# A minibinder on the helical surface of an OmpH family protein

The surface covered by the binder was long and helical, with patches of leucine, valine and phenylalanine set among glutamates, lysines and arginines. It belonged to an OmpH family outer membrane protein from Alphaproteobacteria. The 85-residue minibinder initially met it mainly through its second helix, helped by the first helix and the adjoining loops. All structures and changes in binding described here were computed, not measured.

Target sequence: MMKYVFVYFSVMVSACSVLAQEKAEVQALRVCVANLDGIQKPYREKIEDQLAHIAEGFKGEFSTLEASLKKEKSELDAIKQKLQENPKTPEPEGFQQRLKTFEKNVQEALKKEENKRQVLQQMVADVEMKFSEALKEALKEVSNQEGYHLILPRGGVLEAKQSLDCTAQVESRLSLKNDMIFDALKVKNG

Starting binder: SDDLLEFLRSAFRRHPRFLRYFIDFLWQELRFYELQPDVSEEDKRRARRAVLDVLRRILERYGDSFTPRQREYIQDSIRQFEALL

Predicted starting complex, target first:
């Protein structure tokens, strides 16, 4: 009788251990919700402000170049008019070379404008790529640090408890990557 | 040209103020083109129409992807170019 009681008790203890082990193996799904639009907004605003500063600098360079070319054109046109009005007036020495140099300088201005436009387009593409990569890395790092299985954008969630909010954690992690993002907006002289 | 329009669509959506700078560059490119000594008045009008056609294509193809303010700005730019024809 005592022998069968110990065997029965041992089986019951083993069954409880198996149930406890099975319960311990069931992991709770860890989910958070992040306001990704709110996180991204100040970055988009700062990117636009820096692109605006760069674009205004290019516009200033073009305005200076245009003023110089307009002055030269006015002087050349005045000489042409004097030659047409008085056919006996001798052509100034080097006038034809000055015309050719002016044409070359206008063509160079067009090329410079196209190049600066392409530089700005490349900066937009590069900063968007860097920002996308930085946000992806920040989300991955928050997921790994906190053990989240899933991070949902708030725009895709109808209702969630405030205790599920990880917006500040994502913002904090993303802020460590600011130099990587904004390095793409450094103007190269070219 | 379709590659340029695709890039512009994406850039204008993500960076609303970039639209202004793109249009400013088109104006500047036109002004430099028109300074060339061998460019006739007919050539100038043709160049103005080419810029106008770019703006019209952007609005026609991608207008629904832009904010009302961005669409209004493109339309205003089109009216300014039309006045030069």
């Amino acid at each position: 009788m005592m022998k069968y009681v110990f065997v029965y008790f041992s089986v019951m203890v083993s069954a409880c251990s198996v149930l406890a082990q099975e319960k311990a193996e069931v992991q709770a799904l860890r989910v958070c919700v992040a306001n990704l639009d709110g996180i991204q907004k100040p970055y988009r605003e700062k990117i636009e402000d820096q692109l605006a500063h760069i674009a205004e600098g290019f516009k200033g360079e073009f305005s200076t170049l245009e003023a110089s070319l307009k002055k030269e054109k006015s002087e050349l046109d005045a000489i042409k008019q004097k030659l047409q009005e008085n056919p006996k007036t001798p052509e100034p020495e080097g006038f034809q070379q000055r015309l050719k140099t002016f044409e070359k300088n206008v063509q160079e201005a067009l090329k410079k404008e196209e190049n600066k436009r392409q530089v700005l387009q490349q900066m937009v593409a590069d900063v968007e790529m860097k920002f996308s990569e930085a946000l992806k890395e920040a989300l991955k790092e928050v997921s790994n640090q906190e053990g989240y299985h899933l991070i949902l954008p708030r725009g895709g969630v109808l209702e969630a408890k405030q205790s599920l909010d990880c917006t500040a954690q994502v913002e904090s992690r993303l802020s460590l990557k600011n130099d990587m993002i904004f390095d793409a907006l450094k103007v190269k002289n070219g | 040209s379709d590659d340029l329009l695709e890039f512009l669509r994406s850039a204008f959506r993500r960076h609303p103020r970039f639209l202004r700078y793109f249009i400013d560059f088109l104006w500047q490119e036109l002004r430099f083109y028109e300074l060339q000594p061998d460019v006739s008045e007919e050539d100038k009008r043709r160049a103005r129409r080419a810029v106008l056609d770019v703006l019209r294509r952007i609005l026609e193809r991608y207008g629904d992807s832009f904010t009302p303010r961005q669409r209004e700005y493109i339309q205003d730019s089109i009216r300014q170019f039309e006045a030069l024809l």

Each mutant was made from the best design so far, and all mutations were in the binder.

## 1. Ala11Gln/Arg14Ser/Arg31Thr

In the binder's first helix, Ala11 grazed target Val124 and Arg14 formed a salt bridge with Glu128. In the second, Arg31 paired with target Glu66. Predicted binding was greatly weakened relative to the starting design, which was retained.

The mutant could not be placed reliably on the target. Losing the salt bridges or crowding Val124 may have been responsible, but these effects were not separated.

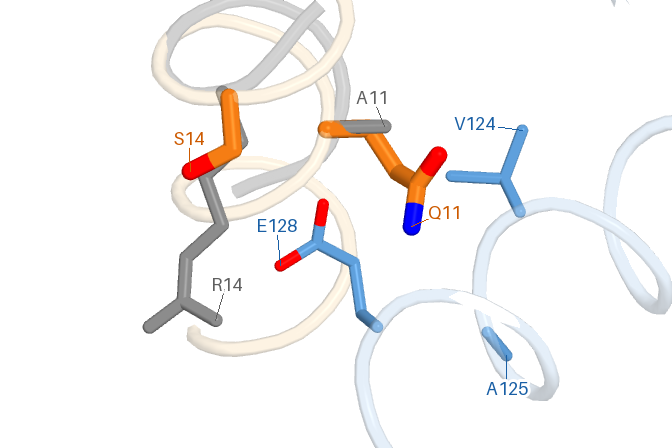
Ala11Gln and Arg14Ser overlaid on the earlier pose, with old side chains gray, new ones orange, and target Val124, Ala125 and Glu128 blue. These views use one predicted model apiece and draw its polar contacts as dashes; some don't hold up in repeat predictions, and the text doesn't count them.

## 2. Phe7Tyr/Arg17Lys/Phe32Pro

Phe7, in the first helix, rested on target Gln121. In the second, Arg17 paired with target Glu48 and Asp49, while Phe32 covered a patch including Phe62, Leu69 and Leu110. The variant was predicted to bind far worse and was discarded.

No dependable complex emerged. Proline is a plausible cause, since it would remove a broad hydrophobic contact and interrupt the helix's backbone hydrogen bonding.

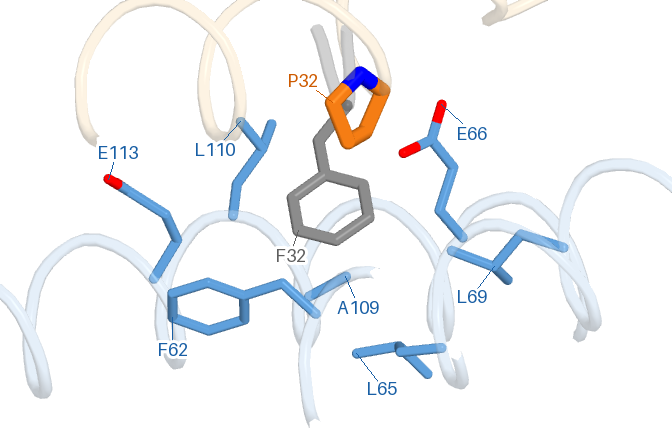
Phe32Pro overlaid on the earlier pose, near target Phe62, Leu69 and Leu110.

## 3. Leu4Ala/Gln28Tyr/Leu35Glu

Leu4, in the first helix, brushed target Gln121. In the second, Gln28 hydrogen-bonded to target Glu66, and Leu35 lay against Leu69, Lys70, Lys73 and Val106. The prediction was a much worse binder, so the starting design stood.

The mutant's placement was uncertain. Putting a carboxylate against target Leu69 and Val106 may have been costly despite the nearby lysines.

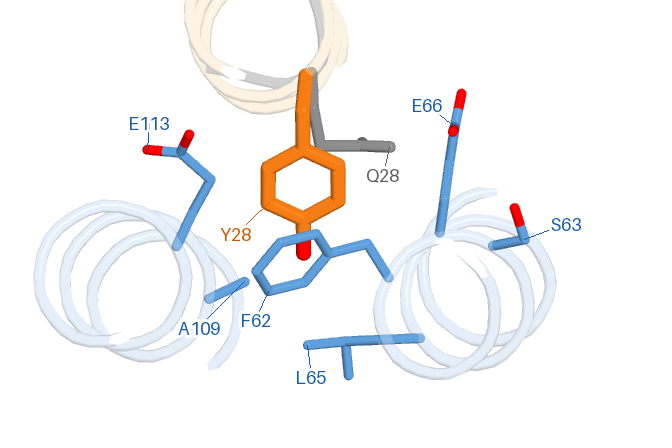
Gln28Tyr overlaid on the earlier pose, near target Phe62, Glu66 and Glu113.

## 4. Gln36Arg/Pro37Ile

In the loop after the second helix, Gln36 touched target Val106, and Pro37 touched Phe102 and Glu103. These mutations were expected to raise affinity, and both were carried forward.

Arg36 formed a salt bridge with target Glu103 and lay along Val106, Gln107 and Leu110. Ile37 added contacts with target Lys73 and Leu99 and a backbone hydrogen bond to Glu103. Complementary charge and wider nonpolar contact probably both helped.

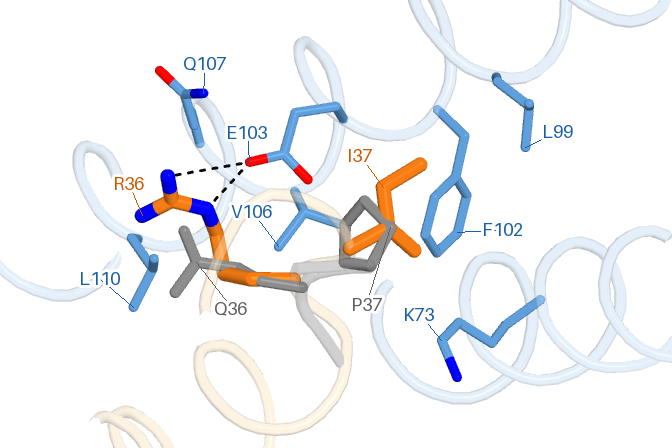
Gln36Arg and Pro37Ile with target Leu99, Phe102, Glu103 and Val106.

## 5. His15Val/Tyr21Leu/Asp38Asn

His15, in the loop before the second helix, hydrogen-bonded to target Glu128. Tyr21, within that helix, covered target Ala52, Ala55 and Glu56, and loop residue Asp38 sat against the like-charged Glu103. Modelled binding fell sharply relative to mutant 4, which remained the best design so far.

The binder shifted, Val15 and Asn38 made no lasting contact, and Leu21 only skimmed the surface. These losses apparently outweighed any relief of charge repulsion.

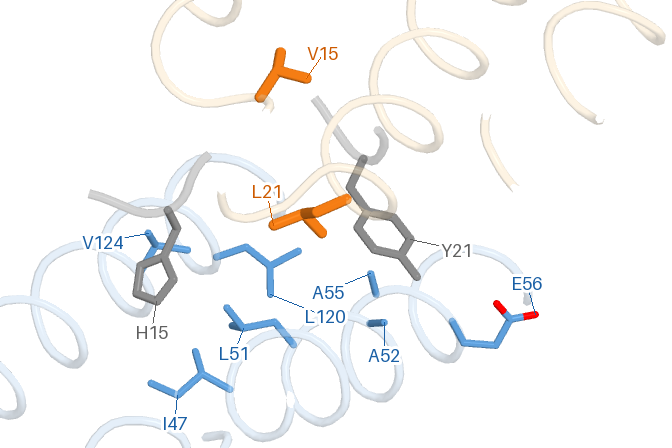
Tyr21Leu and His15Val with target Leu51, Ala52, Ala55 and Val124.

## 6. Arg14Met/Arg69Lys/Gln70Ala

Arg14 now leaned on target Glu128 without a salt bridge, while Arg69 and Gln70, in the binder's fourth helix, lay outside the interface. The variant was predicted to bind about as well and was not adopted.

Met14 touched target Glu128 and Arg44, suggesting that a positive charge was dispensable at this position.

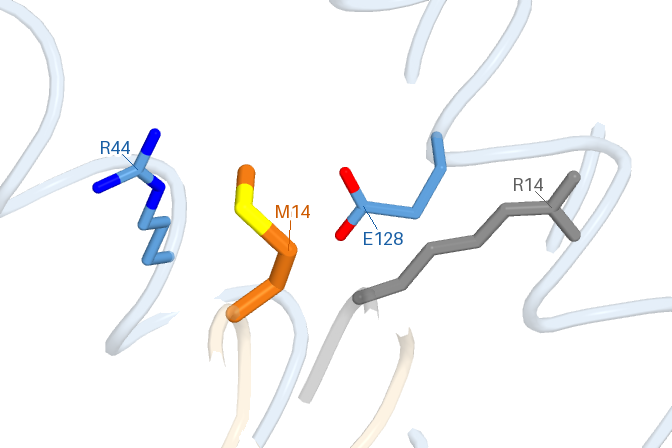
Arg14Met near target Arg44 and Glu128, with the old binder overlaid on the new pose.

## 7. His15Gln/Phe18Tyr/Gln28Tyr

His15 and Gln28 hydrogen-bonded to target Glu128 and Glu66 respectively, and Phe18, early in the second helix, touched target Leu51. The computed result was essentially no change in binding, and mutant 4 stayed in place.

Both hydrogen bonds disappeared, but Tyr18 made its own to target Glu128, and Tyr28 spread across Lys59, Phe62, Ser63 and Glu66. Gains and losses may have cancelled. The tolerance of Tyr28 here pointed suspicion in mutant 3 toward its other mutations.

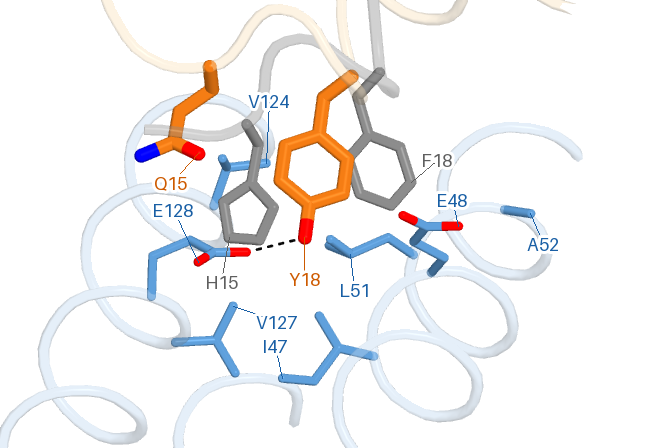
Phe18Tyr and His15Gln with target Glu48, Leu51, Val124 and Glu128.

## 8. Phe18Tyr/Leu19Pro/Glu29Met

Along the second helix, Phe18 touched target Leu51, Leu19 had no regular partner, and Glu29 paired with target Arg117 while lying close to Glu113. The mutations were expected to increase affinity, and all three were kept.

In a shifted pose, Tyr18 hydrogen-bonded to target Glu128 and reached Ile47 and Val124, Pro19 met target Glu48, and Met29 rested on Glu113. Removing repulsion at position 29 may have been worth the lost salt bridge. Tyr18 had also appeared in the neutral mutant 7, so its own contribution was unclear.

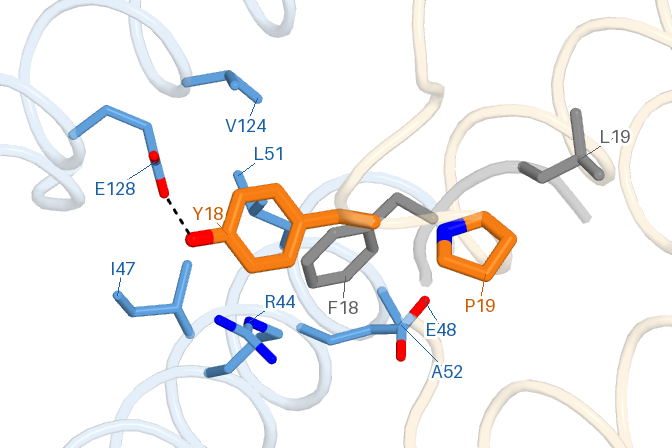
Phe18Tyr and Leu19Pro with target Ile47, Glu48, Leu51, Val124 and Glu128.

## 9. Phe32Leu/Asp38Ser/Ser65Glu

Phe32 still covered the patch around target Phe62. Asp38 had no persistent contact, and Ser65, in the third helix, grazed target Arg44. Predicted binding improved relative to mutant 8, making this the best design so far.

The binder moved again. Leu32 kept target Phe62, Ala109, Leu110 and Glu113, Ser38 hydrogen-bonded to target Glu103, and Glu65 found no partner. Replacing an acid with a hydrogen-bond donor near Glu103 is an attractive explanation, although the smaller Leu32 may also have let the helix settle differently.

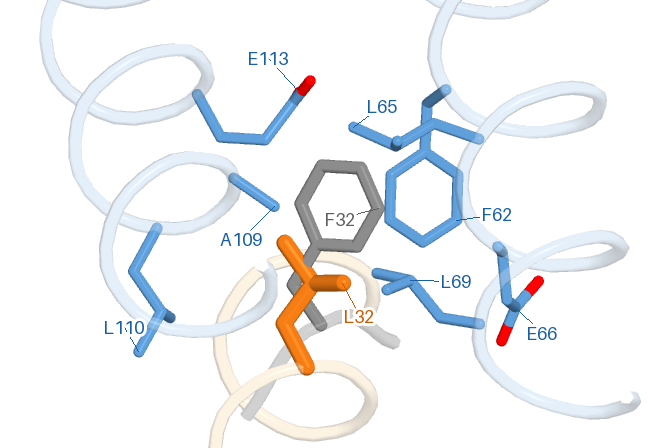
Phe32Leu with target Phe62, Ala109, Leu110 and Glu113.

## 10. Leu35Phe/Ile37Phe/Ser38Glu

Leu35 touched target Lys70, Ile37 lay on Leu99 and Phe102, and Ser38 bonded to Glu103. The variant bound far worse in the prediction and was set aside.

Both phenylalanines reached more of the target, but Glu38 lost the hydrogen bond, and binder Phe25 and Met29 gave up some packing. An acid near Glu103, or bulky rings disturbing the second helix, could explain the decline.

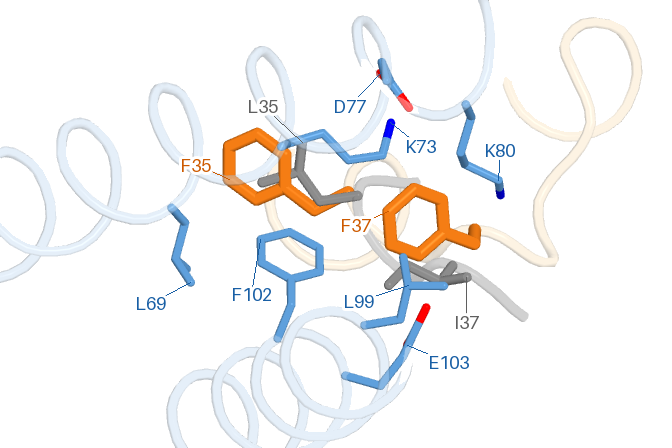
Ile37Phe and Leu35Phe with target Leu69, Lys73, Leu99 and Phe102.

## 11. Leu4Thr/Pro16Asn

Leu4 lightly touched target Arg117 and Gln121, and Pro16, in the first loop, rested on target Glu48. The model gave a worse binder, and neither mutation was kept.

Thr4 only brushed target Leu110 and Asn16 lost contact. As the pose shifted, binder His15 lost a hydrogen bond to target Glu48. Proline's rigidity may have held this loop in a useful shape.

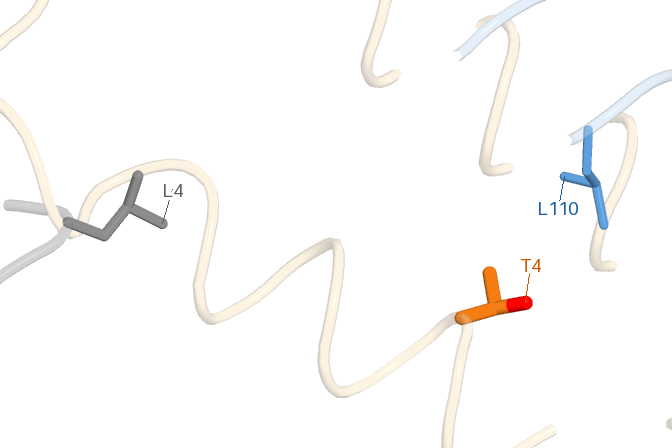
Leu4Thr near target Leu110, with the old binder overlaid on the new pose.

## 12. Arg17Leu/Phe22Leu/Tyr33His

These second-helix residues made only glancing contacts: Arg17 with target Glu48, Asp49 and Ala52, Phe22 with Arg117, and Tyr33 with Leu110. The mutations were expected to lower affinity greatly and were dropped.

Leu17 and His33 remained marginal, and Leu22 had no stable contact. Binder Phe7 left target Gln121 and Val124, and His15 lost its bond to Glu48. Contacts at the mutated positions did not explain so large an effect.

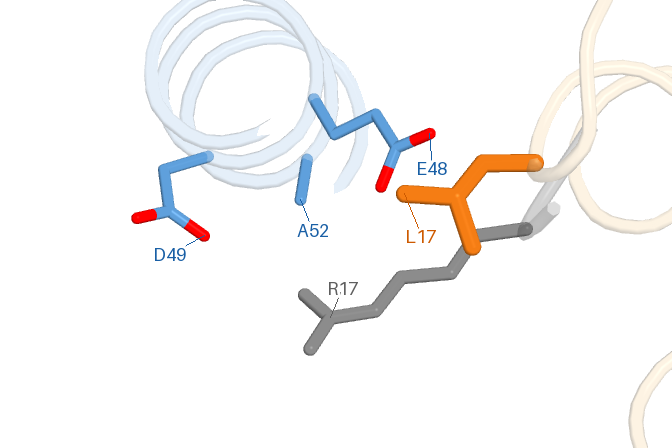
Arg17Leu with target Glu48, Asp49 and Ala52.

## 13. Met29Gln/Tyr33Phe/Ser38Ala

Met29 lay against target Leu110 and Glu113, Tyr33 skimmed Leu110, and Ser38 bonded to Glu103. Computed binding weakened relative to mutant 9, which was retained.

Gln29 made only faint contacts, Phe33 stayed peripheral, and Ala38 lacked the hydroxyl for the hydrogen bond. Looser packing at position 29 and the missing bond were the likely costs.

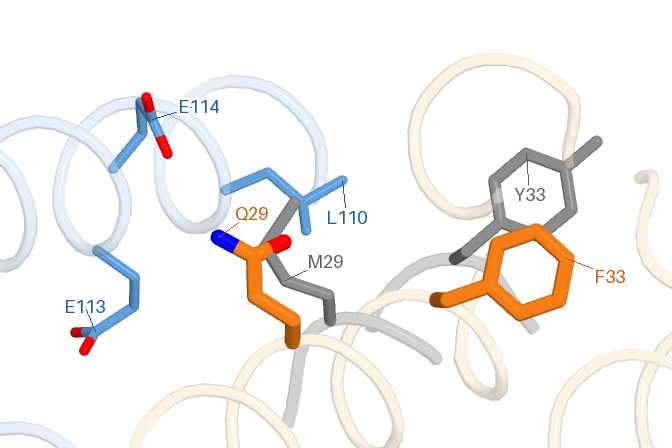
Met29Gln and Tyr33Phe with target Leu110, Glu113 and Glu114.

## 14. Phe7Tyr/Gln28Trp/Leu32Gly

Phe7 sat on target Gln121 and Val124, while binder Gln28 and Leu32 both met target Phe62. The variant was predicted to bind much more weakly and was not kept.

No reliable pose was found. Glycine would strip away hydrophobic contact and loosen the helix, although the two enlarged side chains could also have contributed.

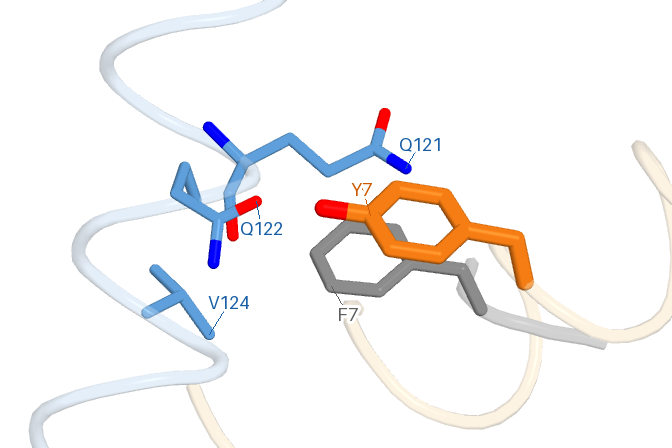
Phe7Tyr overlaid on the earlier pose, near target Gln121, Gln122 and Val124.

## 15. Tyr18Glu/Gln28Lys/Leu32Trp

Tyr18 now lay on target Leu120 and Val124, with binder Gln28 and Leu32 at the Phe62 patch. The prediction was a far worse binder, leaving mutant 9 in place.

The modelled complex was too uncertain to assign contacts. Glutamate probably suited the nonpolar site poorly, and tryptophan may have been too large for a position that accepted leucine and phenylalanine.

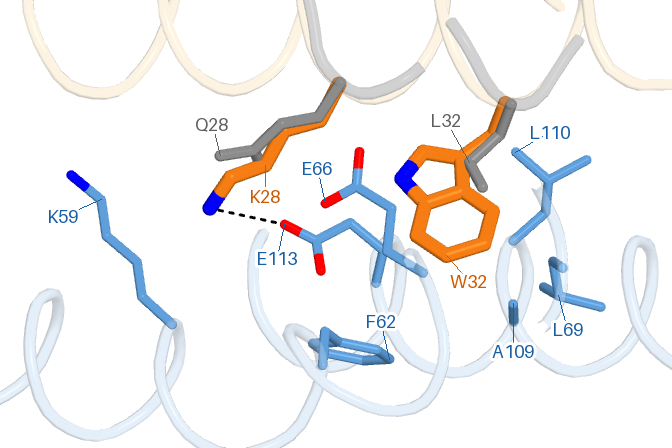
Leu32Trp and Gln28Lys with target Phe62, Glu66, Leu110 and Glu113.

## 16. Tyr21Asp/Phe25Arg

Tyr21 covered target Leu51, Ala52, Ala55 and Leu120 and hydrogen-bonded to the Ala52 backbone. A turn further along, Phe25 lay across target Glu113, Glu114 and Arg117. The pair was expected to reduce affinity severely and was rejected.

The binder shifted, and Asp21 scarcely reached the target. Arg25 formed a salt bridge with target Glu113 but also lay against Phe58, Arg117 and Leu120. The ion pair apparently could not replace the aromatic packing.

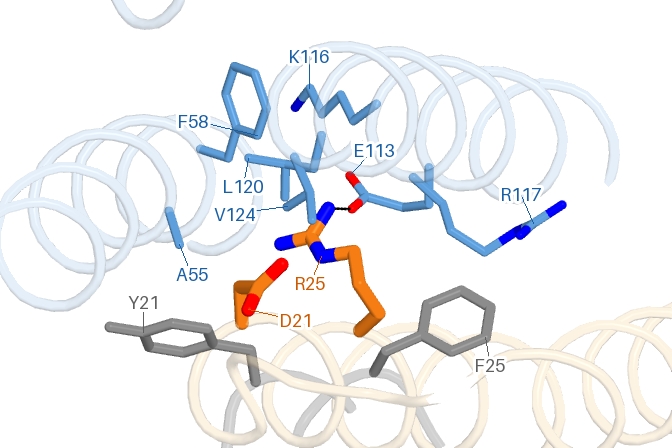
Phe25Arg and Tyr21Asp with target Ala55, Phe58, Glu113, Arg117 and Leu120.

## What the predictions favored

Mutant 9 was the best design overall, with a confidently modelled interface and far better predicted binding than the start. It carried Phe18Tyr/Leu19Pro/Glu29Met/Phe32Leu/Gln36Arg/Pro37Ile/Asp38Ser/Ser65Glu.

Final binder: SDDLLEFLRSAFRRHPRYPRYFIDFLWQMLRLYELRISVSEEDKRRARRAVLDVLRRILERYGDEFTPRQREYIQDSIRQFEALL

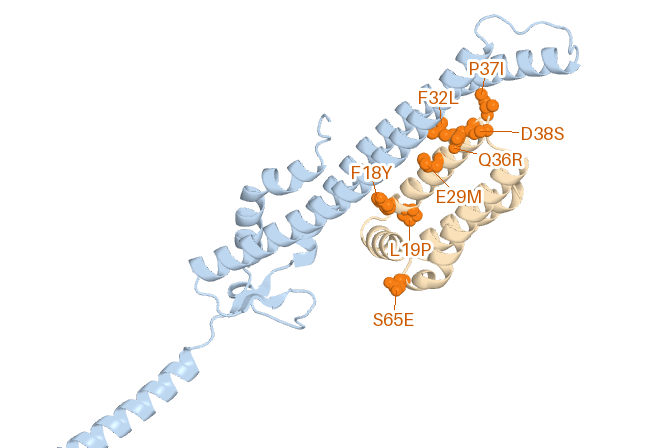
The final complex, with the target pale blue, the binder pale orange, and side chains that differ from the start as orange spheres.

Because mutations always came in groups, preferences at single positions remain inferences. The predictions favored a largely uncharged core along the binder's second helix: aromatic residues at 18, 21 and 25 facing target Leu51, Arg117, Leu120 and Val124, methionine at 29 against Leu110 and Glu113, and leucine at 32 against Phe62. Alongside it, binder Asp24 and Arg31 paired with target Lys59 and Glu66.

At one end, the favored design placed Phe7 on target Gln121 and Val124, with His15 hydrogen-bonding to Glu48 and Glu128 and a rigid Pro16 beside it. At the other, it surrounded target Glu103 with a cation at 36, the backbone of 37 and a small hydroxyl at 38, while Ile37 covered target Leu99 and Phe102.

The predictions disfavored combinations that put charge at binder positions 18, 21, 25 or 35, or proline, glycine or tryptophan at 32. They also disfavored bulky rings at 35 and 37 together with an acid at 38, even though those rings touched more of the target.